The target was an S1-like domain-containing protein from Verrucomicrobiaceae, possibly one domain of a longer chain: MRKPSTPIDDCLRPHGTILRTLAEGLYEAALPNGKPVISHLSKELAANPPPLPEGTVVLLEISPFDLDRARIAAVIA

The starting design was a helical minibinder of 77 residues: SNMAILLSVLDDIQTAPRALLKEIAGDPKKRRDLIRANKRIVRGILKKVRANGGYLSEATLNREGRKAIAALRAIAQ

The predicted pose of the binder on its target:
């Protein structure tokens, strides 16, 4: 069973780089180790979606128990 | 970076149980033990990272990863 991507004591917060848009509110991002991860906008960002072109640096939230999915918590650059 | 190495180690730990779960299909106790051990191992690694100010050397992280894989394999046998 996959765990939701939520903030907890063992949630990881790496920077990621947007690779491409998959759908409205859904992106592929590169983790610092080069692994691509399917990433969705946080509830806060989804309310007023920022443009996230390829190369945008974002703050990701990712469960250490499910590295296949991440949440986009903020735009860094 | 340290985050990149940590993510790579955690990805290996996440992937190893998937192969082992195939090997022990039909053994519900070993499956539960494997899943529980995986979570305990991941939490233990993160606890060590936090106890060291958010940093463990590449050598230490790789050693923890190898220990984790060995422990998961032992449960599956």
């Amino acid at each position: 069973m996959r765990k939701p991507s939520t903030p907890i004591d063992d949630c990881l917060r790496p920077h990621g780089t947007i690779l491409r848009t998959l759908a409205e509110g859904l992106y592929e991002a590169a983790l610092p180790n080069g692994k691509p991860v399917i990433s969705h906008l946080s509830k806060e960002l989804a309310a007023n979606p920022p443009p996230l072109p390829e190369g945008t640096v974002v703050l990701l939230e990712i469960s250490p128990f499910d590295l296949d999915r991440a949440r986009i918590a903020a735009v860094i650059a | 970076s340290n985050m990149a190495i940590l993510l790579s180690v955690l990805d290996d730990i996440q992937t190893a149980p998937r192969a082992l779960l195939k090997e022990i299909a039909g053994d519900p106790k070993k499956r539960r033990d494997l899943i529980r051990a995986n979570k305990r191992i991941v939490r233990g690694i993160l606890k060590k990272v936090r106890a060291n100010g958010g940093y463990l050397s590449e050598a230490t992280l790789n050693r923890e990863g190898r220990k984790a894989i060995a422990a998961l394999r032992a449960i599956a046998q």

The site was built mostly from target loops, along with two strand residues, L31 and K35. The binder's first helix ran across it: M3 and L7 lay on the target's P14, A4 and L7 on its P32, and A4 and S8 met its N33. Further along, binder L10 touched target P64, D11 formed a salt bridge with target K35, and Q14 and R18 reached the target's loop at D66 to D68. From the second helix, K39, V42, R43 and L46 covered the target's P64, F65 and D10.

Every structure and outcome here was computed, with no measured affinity behind it. All changes were made in the binder, each round starting from the running best.

The first round made N2->H and V49->I. Here was the call: predicted binding went up. Neither position, one in the first helix and one in the second, held a steady contact with the target before or after, so the contacts did not explain the gain. Isoleucine suits a helix somewhat better than valine, but the two changes were never separated. Both were carried forward into the new running best.

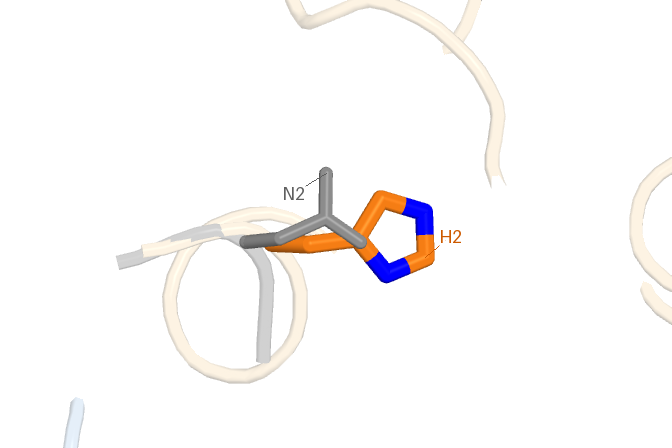
N2->H, with no target residue near enough to draw; in the close-ups, old side chains are gray, new ones orange and target residues blue. These views use one predicted model apiece and draw its polar contacts as dashes; the text counts only contacts that most of the models share.

For the binder carrying E23->K and A51->D, the predicted association with the target was about on par with the running best. One change reversed a charge in the first helix, and the other added a charge to the second. Neither position engaged the target in either form, which probably explains the indifference. The running best stayed as it was.

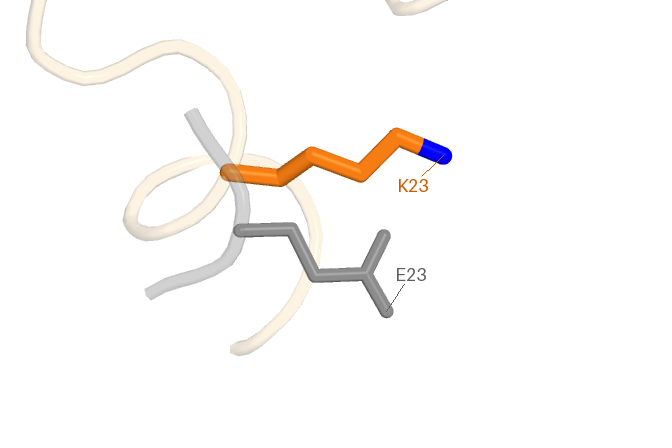
E23->K, with no target residue close enough to show.

Next came A4->W and Q14->R, and basically they pushed predicted binding far downward. A4 had nestled against the target's P32 and N33, while Q14 had hydrogen-bonded to the target's D68 and the backbone of its L67. The variant could not be placed on the target with confidence, so its new contacts were unknown. Tryptophan may have been too large for alanine's spot, or arginine too long to keep glutamine's bonds. The pair was dropped.

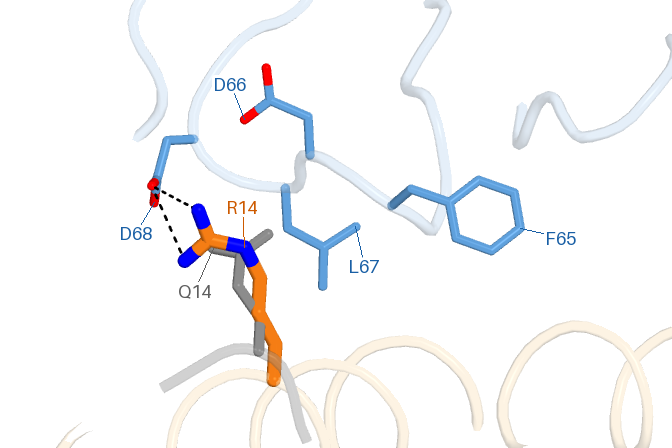
Q14->R beside target F65, D66, L67 and D68.

The call for A4->I with L6->Y was a steep fall in predicted binding. Again no reliable pose emerged, and neither change was kept. L6 had only grazed the target's L12, whereas A4 sat directly on the target's P32 and N33. I would suspect crowding from the branched isoleucine, though the tyrosine could also have disturbed the first helix.

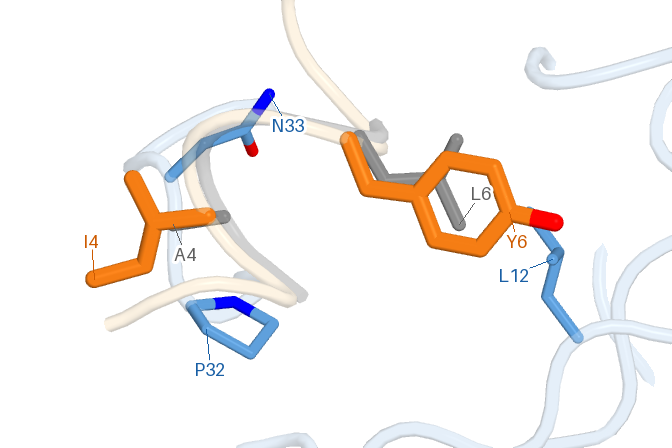
A4->I and L6->Y with target L12, P32 and N33.

With A4->L and V42->Q, the modelled association was strongly disfavored relative to the running best, and both were discarded. Leucine still touched the target's P32 and N33, but the hydrogen bond from binder S8 to N33 disappeared. In the second helix, glutamine kept valine's contact with target F65 and lost the one with P64. Binder Q14 found the target's F65 and P64 backbone instead of making up the loss in affinity the model expected. Extra bulk at position 4 may have shifted the helix, and a polar amide was plausibly a poor cover for a nonpolar patch.

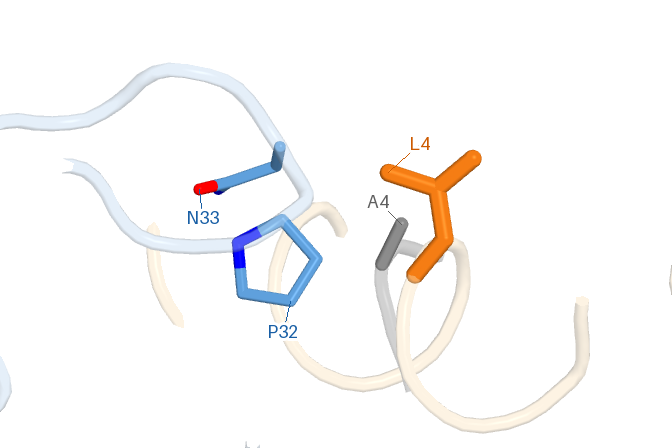
A4->L against target P32 and N33.

Basically, L7->Y with L10->V drove predicted binding far down. These leucines were neighbors on one face of the first helix, L7 lying against the target's P14, L31 and P32, and L10 against its P64. The variant had no dependable pose and was set aside. Tyrosine would bring a ring and a hydroxyl into greasy surroundings, while the shorter valine might fall short of the proline.

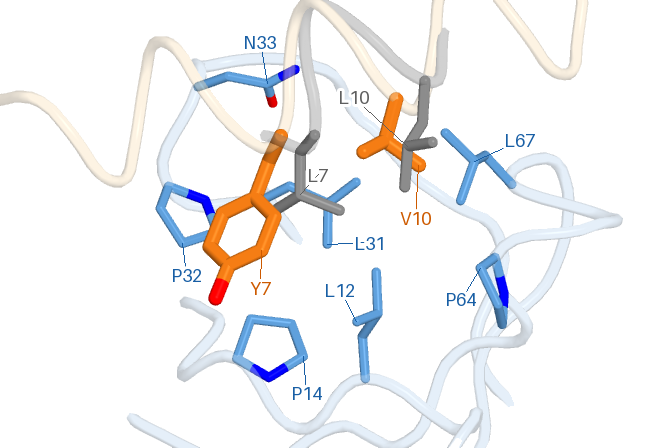
L7->Y and L10->V laid onto the earlier design's pose, with target L12, P14, L31, P32, N33, P64 and L67.

Here was the call for M3->E and L46->W: predicted binding was down. Glutamate stayed on the target's P14, where methionine had been. Tryptophan kept leucine's contacts with target D10 and P64 and extended to C11 and L12. Binder L6 settled on target L12 and R50 bonded to the backbone of target D9, while K39 left target F65. So a wider footprint did not help, perhaps because a charge now sat against a nonpolar proline ring. Neither change went forward.

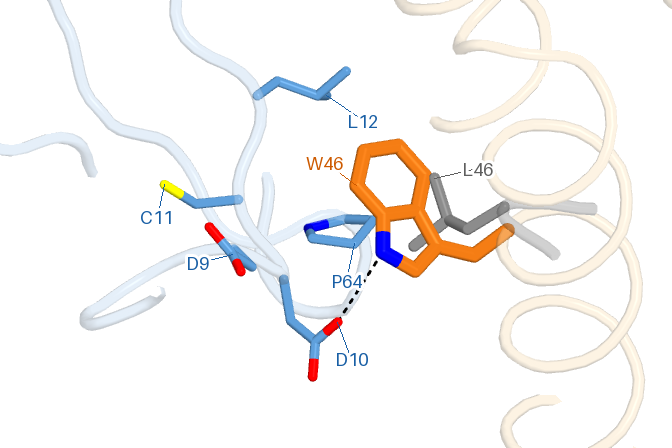
L46->W among target D9, D10, C11, L12 and P64.

For the binder carrying L6->K and R18->K, the predicted association fell well below the running best. No trustworthy pose remained. R18 had formed a salt bridge with the target's D68, and although lysine keeps the charge, it has less reach and fewer ways to hydrogen-bond. The other lysine put a charge where leucine had brushed the target's L12. Either could have mattered, and both were left behind.

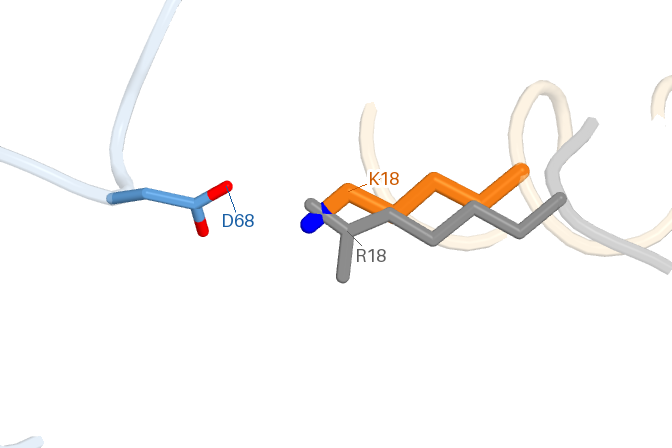
R18->K laid onto the earlier design's pose, near target D68.

L6->G together with D11->E sent predicted binding sharply downward. Glycine gave up the light touch on target L12, and it tends to loosen a helix. Glutamate still lay against the target's K35 but no longer formed the salt bridge, so the same charge on a longer arm was no substitute. Binder L7 lost target P14, L10 lost P64, and Q14 lost its bond to the L67 backbone, while L46 and R50 picked up target L12 and I8. That pattern suggested the first helix had slipped, and the pair was rejected.

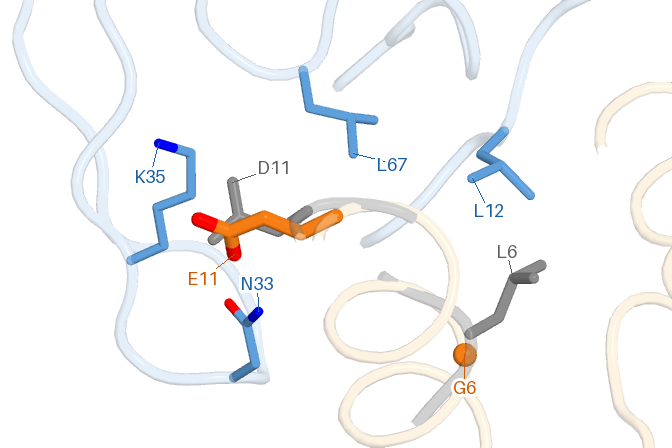
D11->E and L6->G with target L12, N33, K35 and L67.

The call on A4->W with L10->R was a large drop in predicted binding. The model could not settle on a pose, and the running best stood. Tryptophan again replaced the small residue facing target P32 and N33, while arginine brought a charge to the nonpolar contact with target P64. Both looked like poor fits, but their effects could not be separated.

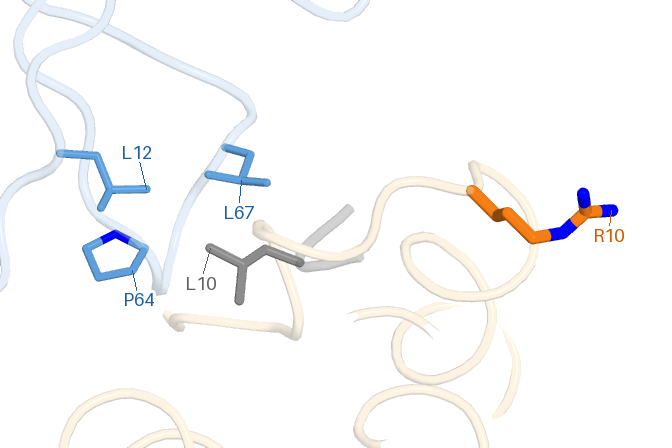
L10->R laid onto the earlier design's pose, with target L12, P64 and L67.

With L7->F and V42->L, the computed association was disfavored relative to the running best. Phenylalanine kept the target's P14, L31 and P32, added L12, I62 and L67, and both touched N33 and made a backbone hydrogen bond to it. But binder A4 came off target P32 and N33, and S8 lost its hydrogen bond, although M3 gained P32. Leucine at 42 held target F65 and lost P64. The larger side chains seemed to buy their contacts at their neighbors' expense, and they were not kept.

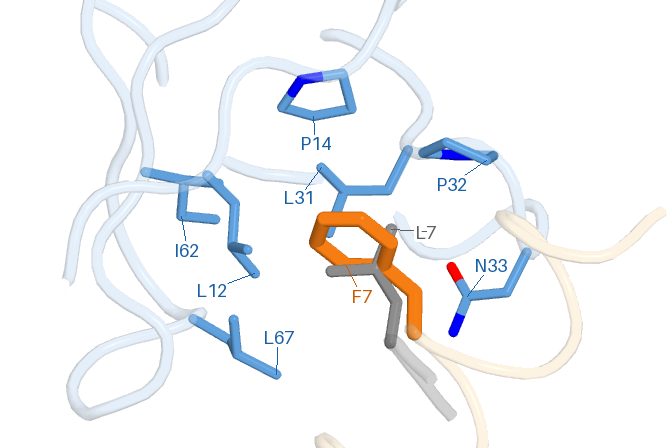
L7->F surrounded by target L12, P14, L31, P32, N33, I62 and L67.

Basically, L7->Y with D11->W pushed predicted binding a long way down. As in the earlier round with tyrosine at 7, there was no credible pose. Tryptophan could not replace aspartate's salt bridge to the target's K35, and two large rings a helical turn apart may have overfilled the surface around the target's L31 and K35. This pair was discarded too.

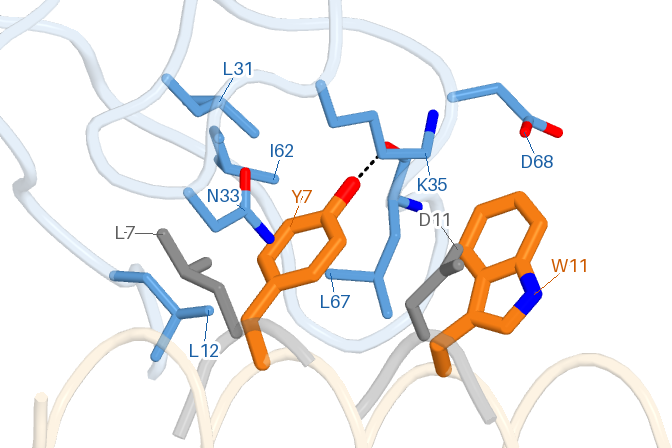
L7->Y and D11->W with target L12, L31, N33, K35, I62, L67 and D68.

Here was the call for R40->K and A70->K: predicted binding was essentially flat. These positions, in the second and third helices, had no lasting contact with the target before or after. Lysine is comfortable on a helix and presumably had little to disturb there. The running best was unchanged.

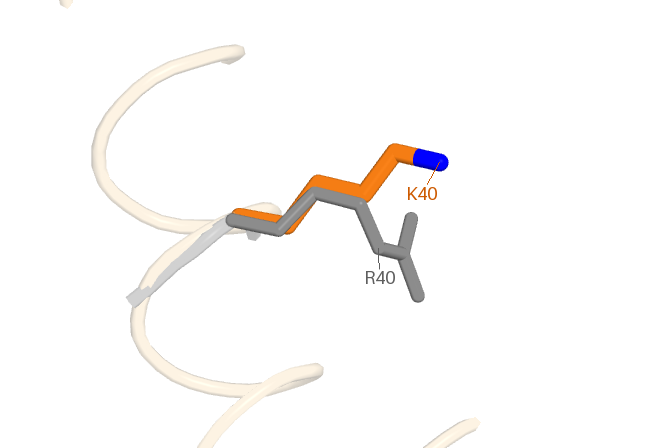
R40->K, with no target residue within drawing range.

For the binder carrying M3->E and S8->H, the predicted association was heavily disfavored. Glutamate touched the target's P14 and now P32 as well, setting a charge against two prolines. Histidine only skimmed target N33, where serine had made a hydrogen bond, and a new bond from binder Q14 to the target's D66 backbone did not rescue the design. Both binders with glutamate at 3 had now fared worse, though each had a second change. Neither change was retained.

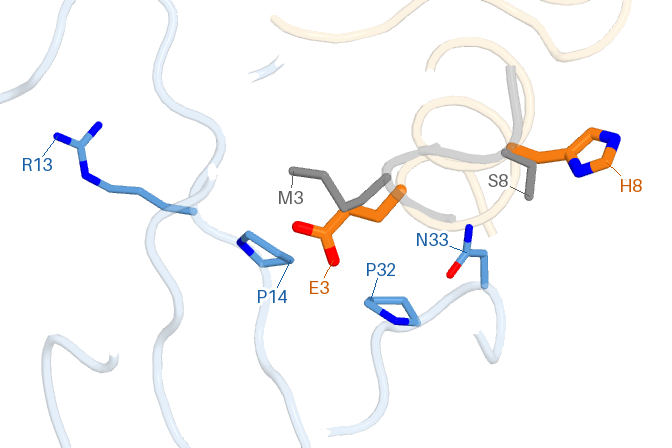
M3->E and S8->H with target R13, P14, P32 and N33.

M3->F with D11->N moved predicted binding steeply downward. Phenylalanine spread from the target's P14 onto L12, L31 and P32, while binder A4 lost its contacts and L7 left P14. Asparagine, close to aspartate in shape but neutral, lost target K35 and merely grazed L67. Binder L7 and L10 gained target L67 and L12, and R43 paired with target D10. The likely cost was an unseated helix and a missing salt bridge, and the pair was dropped.

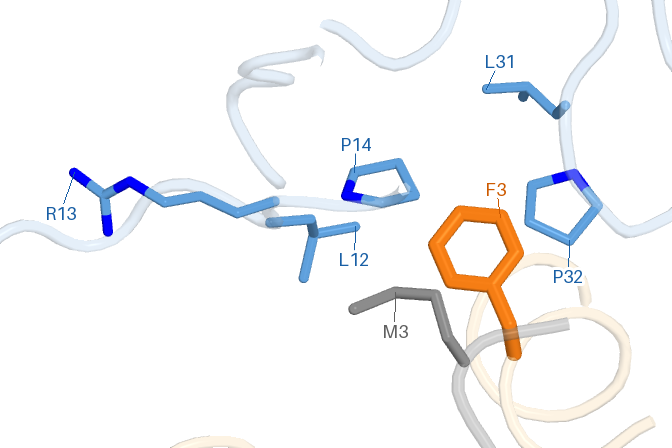
M3->F with target L12, R13, P14, L31 and P32.

The call for P17->F and R43->V was a large rise in predicted binding. Position 17 had no steady target contact as either residue, and valine only brushed the target's F65, on which arginine had rested. Binder Q14 traded its bond to the target's L67 backbone for contact with F65, and D11 gained L67 while coming near the like-charged D68. These shifts hardly explained the gain. Proline interrupts a helix's backbone hydrogen bonds, so removing it may have steadied the first helix, but neither change was tested alone. Both were carried into the new running best.

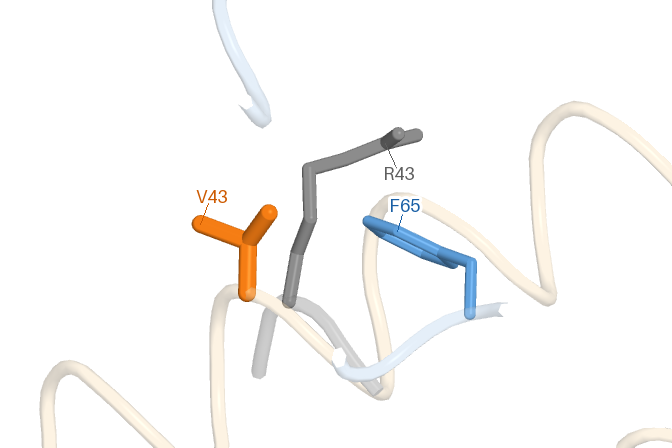
R43->V next to target F65.

For that binder with S8->T and D11->M added, the predicted association was disfavored relative to the running best. Threonine preserved the hydrogen bond to target N33. Methionine kept contact with the target's K35 and L67 and removed the charge near D68, but it gave up the salt bridge. Binder L10 and Q14 also lost target P64 and F65. The bridge was apparently worth more than relief from the repulsion, though threonine may have contributed. The changes were not kept.

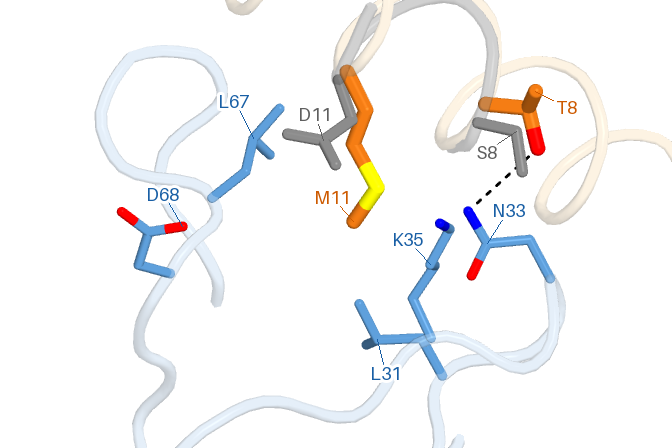
D11->M and S8->T with target L31, N33, K35, L67 and D68.

Basically, L10->H with D11->S pulled predicted binding far downward. Histidine kept target P64 and reached L12 and L67, putting a polar ring among nonpolar side chains. Serine lost target K35 and scarcely met L67. Binder L7 left target L31 and L46 left P64, despite fresh contacts from L6, L7 and Q14. The lost charge pairing and poorer nonpolar fit probably both counted, and the running best stood.

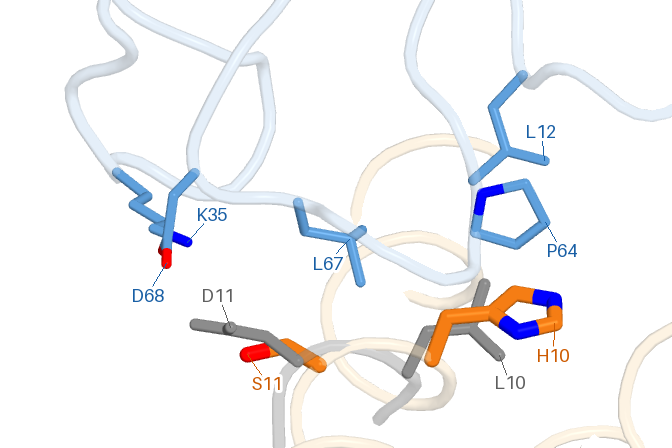
L10->H and D11->S with target L12, K35, P64, L67 and D68.

The best design overall carried N2->H, P17->F, R43->V and V49->I. It had a confidently modelled interface and was predicted to bind far better than the start: SHMAILLSVLDDIQTAFRALLKEIAGDPKKRRDLIRANKRIVVGILKKIRANGGYLSEATLNREGRKAIAALRAIAQ

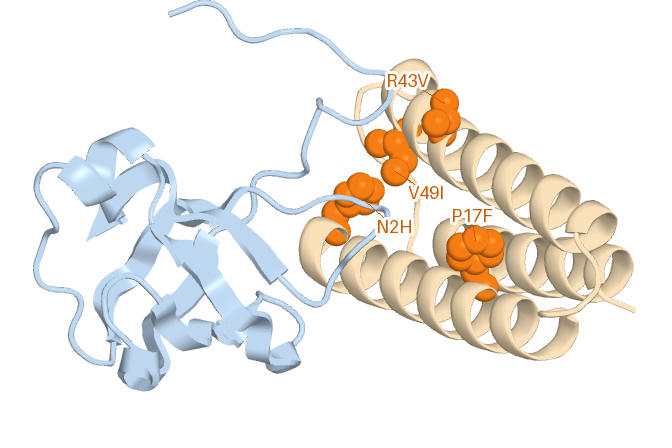
The final complex, with the target pale blue, the binder pale orange and the side chains that differ from the start as orange spheres.

So what did this target want? Changes always came in pairs, so the lessons for single positions are inferences. Along the binder's first helix, the predictions favored nonpolar M3 on the target's P14, a small A4 against P32 and N33, and leucines at 7 and 10 covering the target's P14, L31, P32 and P64. They favored S8 hydrogen-bonding to target N33 and aspartate at 11 pairing with target K35; every variant that replaced that aspartate fared worse. From the second helix, the favored design laid V42 and L46 on the target's P64, set V42, K39 and the first helix's Q14 on its F65, and paired R50 with its D10.

The predictions argued against extra bulk at binder positions 4 and 7, charged or polar groups on the target's prolines, and new contacts that displaced existing ones. The gains came from positions with little or no target contact in the final design, including one where a proline was removed from a helix. What the predictions favored was keeping that closely fitted face and improving the helices that present it.